A tryptophan, flanked in sequence by a tyrosine, stands out in this binding site on the bacterial very short patch repair endonuclease. Together with a second tryptophan and nearby phenylalanines, it forms an aromatic surface bordered by a proline-rich loop. An 84-residue minibinder meets this surface mainly through its second and third helices.

Target sequence: MSSNKSKNTKPELKLRRSLFANGIKGYRLNWKKVPGSPDIAFPGRKIAIFINGCYWHRCPHCKLPLPKTNTEFWKEKFQANIFRDKKKEKELLHLGWIVLVFWECKINENIKNCIYKVKQSIKCQ

Starting binder: MKEFTEEEIAERILKVAKERGEEVSPKQLENAVQAVVLAYNYLSLGLGDLEEAANKGLEFFDEDEISEEGEKVVRLKLKILEAQ

Structure prediction before any mutation:
Amino acid sequence: MSSNKSKNTKPELKLRRSLFANGIKGYRLNWKKVPGSPDIAFPGRKIAIFINGCYWHRCPHCKLPLPKTNTEFWKEKFQANIFRDKKKEKELLHLGWIVLVFWECKINENIKNCIYKVKQSIKCQ
Amino acid sequence: MKEFTEEEIAERILKVAKERGEEVSPKQLENAVQAVVLAYNYLSLGLGDLEEAANKGLEFFDEDEISEEGEKVVRLKLKILEAQ
């Protein structure tokens, strides 16, 4: 129990609180019934939301440095992770899902734009 | 945060495993050491806290790639390094 992996992260809580404040309901958390287990899903509308930590998912905007030791090992680990992220997104798109990816930095910088994109996706589905 | 050596981490993992009567494979040992290295890098950049760093560093490895004892040592070592 003390090792609950990757749940209720700071950006995740910020997005969920904003969804609540905007009256957005009907989503599921950590939805495992589709590829990638999106952090937030609207299953009836086929909307998947991924909340990516900038360090761990290699945000193109932040470009955070890797460890200076054993760097080649970590480059390979992160490349595999990036490939897996892209594969999950492609699988969801093939299943007819709208996929929204929100970077931690963008959630912190402009949460209103993130909510706008969710609202637009809901309206189109 | 005080720097650490990978040897110090490895020694701690082996000590804990011996005390519990468990064996840690060379690969599991290497993986646990690297989990600490990655988590420490994250912490040194000021990006989060100890629990987040430990959880995320460990996520790069499947359950059989790091023993339960290795996981506990990773979390303990990060706590010690943060306090220094």

All structures and changes in binding described here come from computation, not experiment. Substitutions always refer to the binder, and each is made on the working design, the best one so far.

## Design 1: Y42F

Y42F removes the hydroxyl from a ring that rests against target Tyr55 and Trp56. Predicted binding is improved. Phe42 keeps both partners, and binder Glu52 gains a hydrogen bond to target Trp56. The ring probably supplies the useful packing, while the hydroxyl may be costly to bury. This becomes the working design.

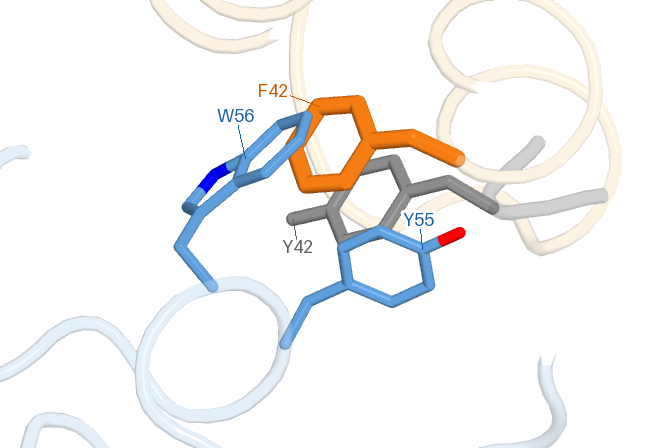
Y42F beside target Tyr55 and Trp56, with the old side chain gray, the new one orange and target residues blue. The close-ups each come from a single predicted structure, whose polar contacts are dashed; only those that persist from model to model count as bonds in the text.

## Design 2: G57A + K72E

Binder Gly57, in helix 3, only grazes target Trp56, and binder Lys72 has no lasting target contact. With G57A + K72E, the modelled interface improves. The contacts stay the same and do not explain why. Alanine may steady the helix, but either substitution could be responsible. Both are carried forward.

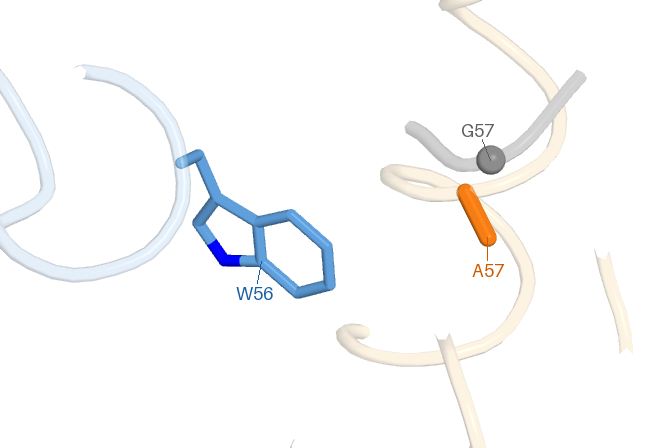
G57A near target Trp56.

## Design 3: I13V

I13V shortens a helix 1 side chain that makes no persistent contact with the target. Predicted binding is essentially unchanged. Valine finds no partner either, and the working design keeps Ile13.

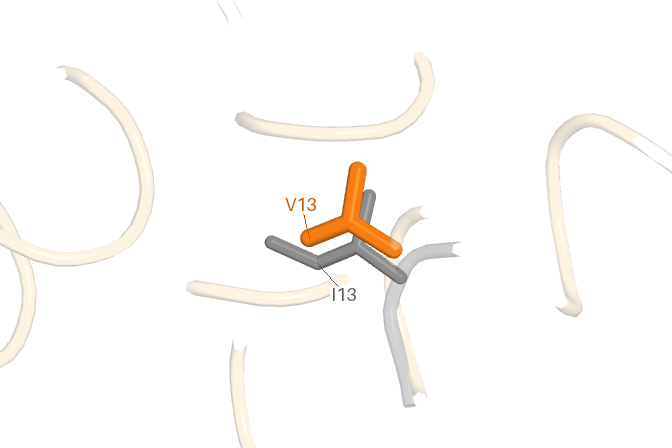
I13V, with no target residue near enough to be drawn.

## Design 4: F42Y + L47F + F60T

This design restores the hydroxyl at position 42, enlarges Leu47 beside target Tyr55 and Leu64, and puts threonine in place of Phe60, which lies against target Trp56, Trp74, Lys77 and Phe78. Predicted affinity decreases sharply, and no reliable bound arrangement emerges. Losing the broadly engaged Phe60 ring is a plausible cause, though it is not tested alone. None of the substitutions is kept.

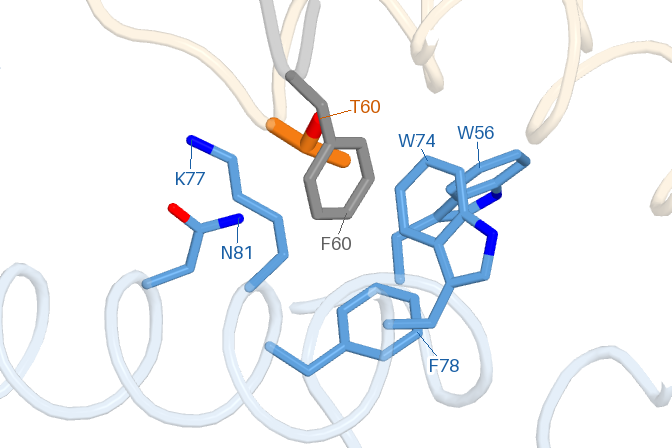
F60T among target Trp56, Trp74, Lys77, Phe78 and Asn81.

## Design 5: F42W

F42W enlarges the ring that contacts target Tyr55 and Trp56. The modelled interface deteriorates markedly. Trp42 still reaches both, but binder Leu47 loses target Leu64, and binder Glu52 loses its hydrogen bond to Trp56. The indole seems too bulky to fit without disturbing its neighbours, and Phe42 stays.

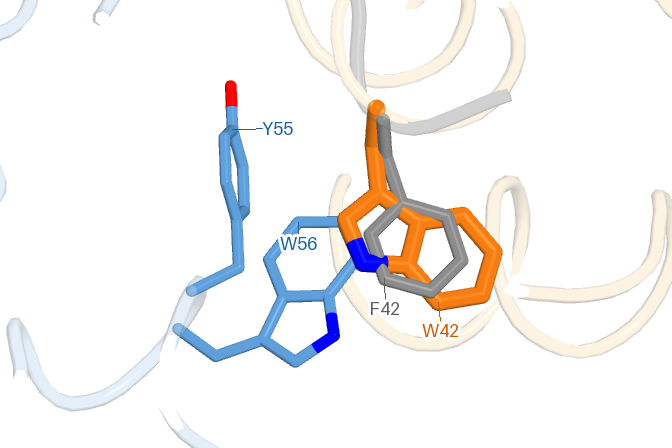
F42W against target Tyr55 and Trp56.

## Design 6: L38Y + N55A + F60D

Binder Leu38 nestles among target Tyr55, Trp56, Pro67, Trp74 and Phe78. Binder Phe60 covers part of the same aromatic surface, while binder Asn55 has no stable partner on the target. With L38Y + N55A + F60D, predicted binding is greatly reduced, and the binder cannot be placed with confidence. Crowding by tyrosine or burial of aspartate's charge could each account for this. The working design stands.

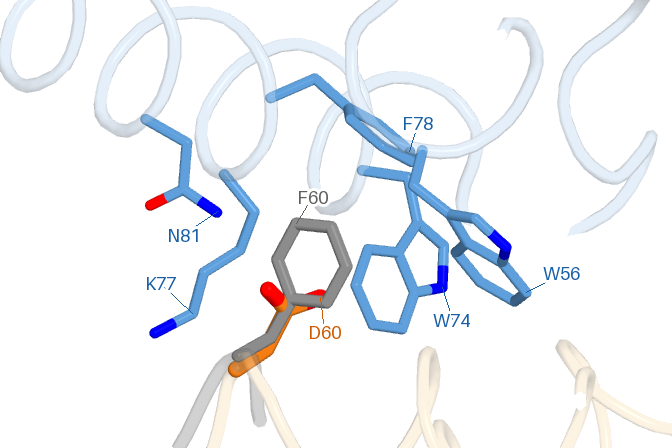
F60D, overlaid on the earlier design's pose, with target Trp56, Trp74, Lys77, Phe78 and Asn81.

## Design 7: L38M + F42L

L38M + F42L puts a flexible chain in place of the leucine amid the target's aromatics, and removes the ring facing target Tyr55 and Trp56. Predicted affinity decreases steeply, leaving no well-defined complex. Both replacements are hydrophobic, which suggests that shape also matters at one or both positions. Neither is retained.

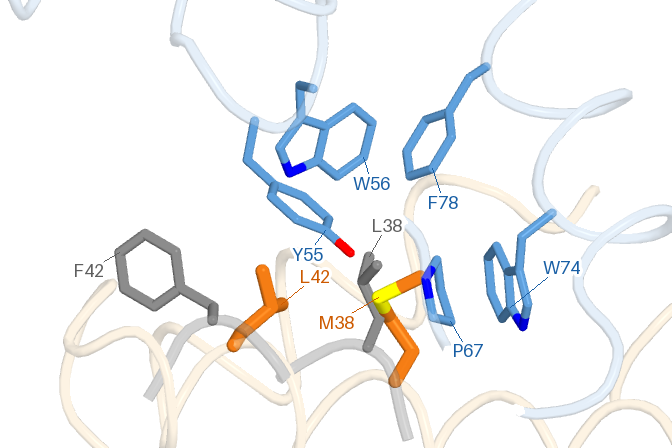
L38M + F42L with target Tyr55, Trp56, Pro67, Trp74 and Phe78.

## Design 8: F42I + E51Y + E52N

Binder Phe42 and Glu52 both engage target Trp56, by packing and hydrogen bonding respectively, whereas binder Glu51 makes no steady contact. After F42I + E51Y + E52N, the modelled interface deteriorates severely, and the binding geometry is uncertain. Altering both partners of Trp56 may be the cause, but the effects cannot be separated. The set is dropped.

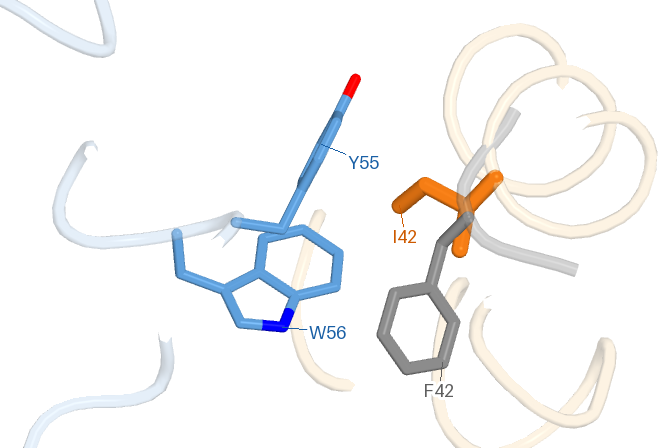
F42I next to target Tyr55 and Trp56.

## Design 9: Q34I + F42L

Binder Gln34 hydrogen-bonds to target Asn70 and Trp74 and also leans on Phe73. Q34I + F42L removes its amide, along with the ring beside target Tyr55 and Trp56. Predicted binding is strongly reduced, with no dependable placement of the binder. Isoleucine cannot make those hydrogen bonds, although the missing ring may matter as much. Gln34 and Phe42 remain.

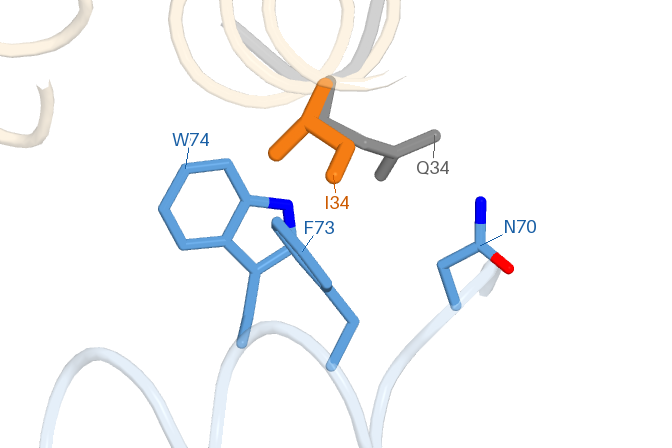
Q34I, superimposed on the earlier design's pose, with target Asn70, Phe73 and Trp74.

## Design 10: Q34M + A57Y

Q34M + A57Y replaces the glutamine bonded to target Asn70 and Trp74, and enlarges the alanine that brushes target Trp56. Predicted affinity decreases. Met34 preserves the packing but not the hydrogen bonds, and Tyr57 still hardly meets Trp56. Elsewhere, binder Glu52 loses its hydrogen bond, Phe60 its packing against target Lys77, and Phe61 its contact with target Phe73. Lost polar anchoring, added bulk or both may shift the fit. Neither substitution is kept.

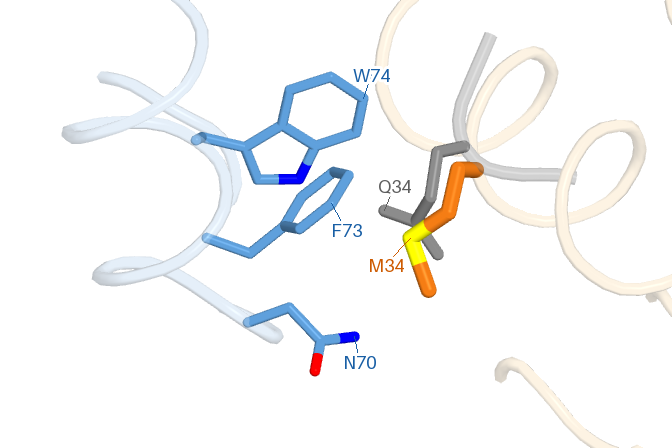
Q34M beside target Asn70, Phe73 and Trp74.

## Design 11: F61D

F61D puts a carboxylate in place of a loop phenylalanine that lies against target Phe73 and Trp74. Predicted binding is greatly reduced, and no convincing complex forms in the model. Because this substitution stands alone, the loss traces to position 61, where a small charged group probably cannot replace ring packing. Phe61 is retained.

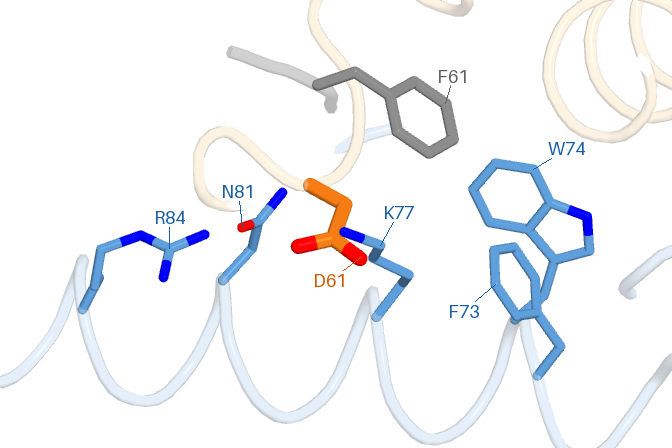
F61D, laid onto the earlier design's pose, with target Phe73, Trp74, Lys77, Asn81 and Arg84.

## Design 12: L38P + F42H + V73A

Binder Leu38 and Phe42 share target Tyr55 and Trp56, while binder Val73 has no regular target contact. With L38P + F42H + V73A, the modelled interface deteriorates drastically, and the binder's position is unresolved. Proline may distort helix 2, and histidine is more polar than phenylalanine, but neither effect is isolated. The working design is left as it was.

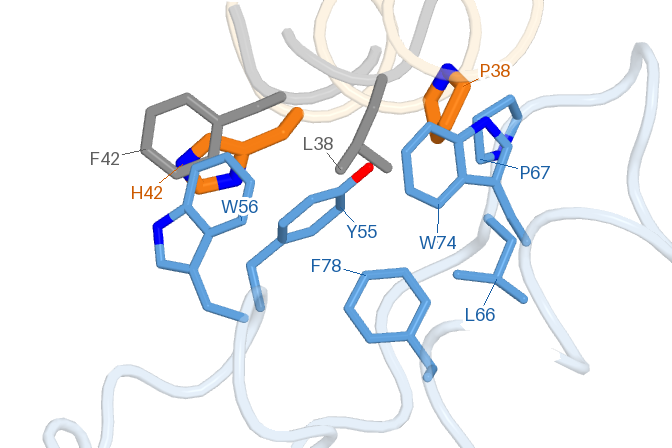
L38P + F42H, overlaid on the earlier design's pose, with target Tyr55, Trp56, Leu66, Pro67, Trp74 and Phe78.

## Design 13: A35M + L38K + F42Y

Here binder Ala35, which just reaches target Trp74, becomes methionine. Leu38, amid the target's aromatics, becomes lysine, and neighbouring Phe42 reverts to tyrosine. Predicted affinity decreases greatly, without a trustworthy bound structure. A charge in the nonpolar surroundings of position 38 is a likely contributor, though the other substitutions may add to the loss. All are discarded.

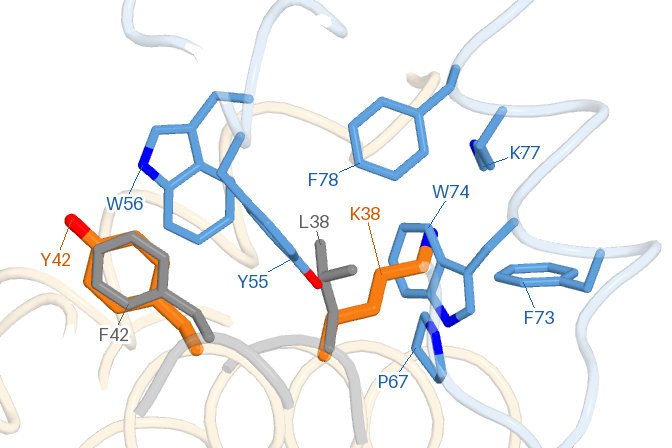
L38K + F42Y, placed on the earlier design's pose, with target Tyr55, Trp56, Pro67, Phe73, Trp74, Lys77 and Phe78.

## Design 14: K18E + N41H + K77A

Binder Asn41 hydrogen-bonds to target Tyr55 and the backbone of Pro65, and touches Pro67. The binder's Lys18 and Lys77 have no lasting target contacts. With K18E + N41H + K77A, predicted binding is improved.

His41 keeps the bond to Tyr55, gives up the backbone bond, and fits against target Tyr55, Pro65, Leu66 and Pro67. Binder Glu65 also gains a salt bridge to the target's Lys77. An imidazole may suit this edge of the site by combining a polar group with a flat packing face, but the lysine replacements could contribute too. All three enter the working design.

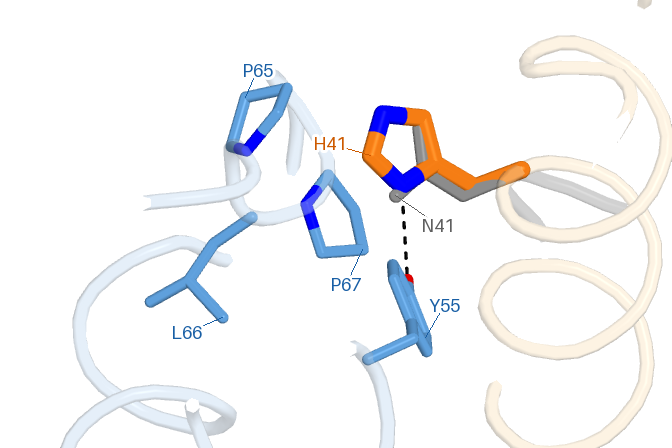
N41H with target Tyr55, Pro65, Leu66 and Pro67.

## Design 15: L45Y + E59L

L45Y + E59L enlarges a leucine lying against target Tyr55 and Pro65, and removes a glutamate hydrogen-bonded to target Ser6. The modelled interface deteriorates sharply, and no clear binding mode remains. Tyrosine may crowd the target loop, and a leucine side chain cannot bond to serine; either could explain the result. The pair is set aside.

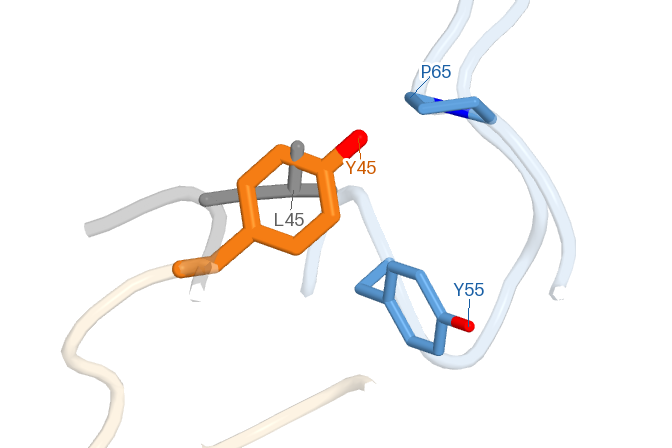
L45Y near target Tyr55 and Pro65.

## Design 16: E52F

E52F replaces the glutamate that hydrogen-bonds to target Trp56. Predicted affinity decreases. Phe52 makes contact with target Thr9 and Trp56, but the hydrogen bond disappears and binder Leu47 parts from target Leu64. The new packing apparently fails to compensate, so Glu52 stays.

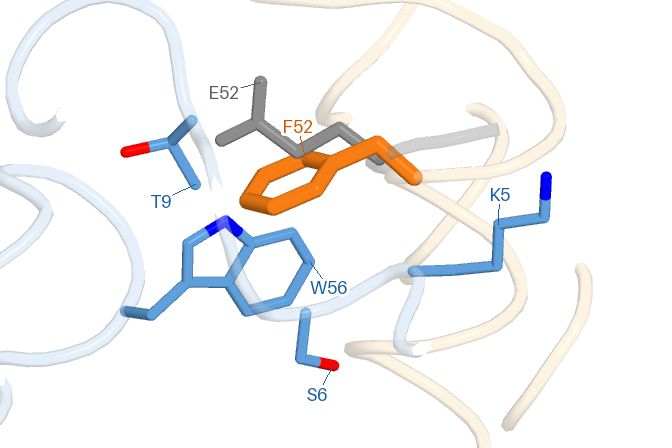
E52F with target Lys5, Ser6, Thr9 and Trp56.

## What the target favors

Design 14 is the best overall. It carries K18E + N41H + Y42F + G57A + K72E + K77A, and its predicted binding is greatly improved over the start.

Final binder: MKEFTEEEIAERILKVAEERGEEVSPKQLENAVQAVVLAYHFLSLGLGDLEEAANKALEFFDEDEISEEGEEVVRLALKILEAQ

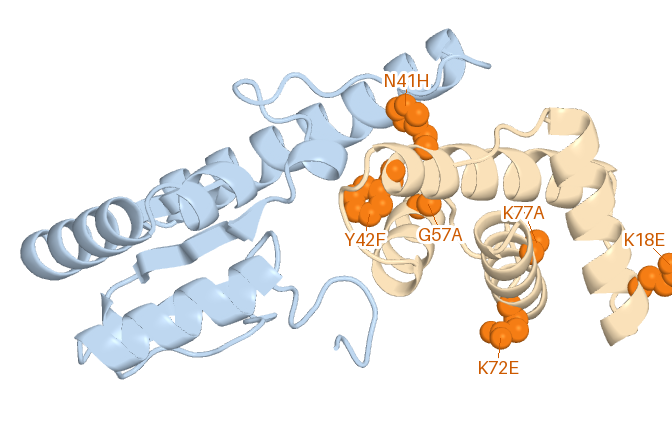
The final complex, with the target pale blue, the binder pale orange and side chains that differ from the start as orange spheres.

The predictions favor a closely fitted hydrophobic centre, with binder Leu38, Phe42, Phe60 and Phe61 covering target Tyr55, Trp56, Phe73, Trp74 and Phe78. The clearest evidence is at position 42, where phenylalanine is preferred to tyrosine and tryptophan, and at 61, where it is much preferred to aspartate. Support for Leu38, Phe60 and the flanking Leu45 and Leu47 rests on their contacts and on combined substitutions.

Around that centre, the models favor polar binder residues with specific target partners: Gln34 for Asn70 and Trp74, His41 for Tyr55 and the proline-rich loop, Glu52 for Trp56, and Glu59 for Ser6. Of these, only Glu52 is tested alone. The predictions argue against charge or extra bulk in the centre, proline within helix 2, and trading the surrounding hydrogen bonds for hydrophobic contact alone.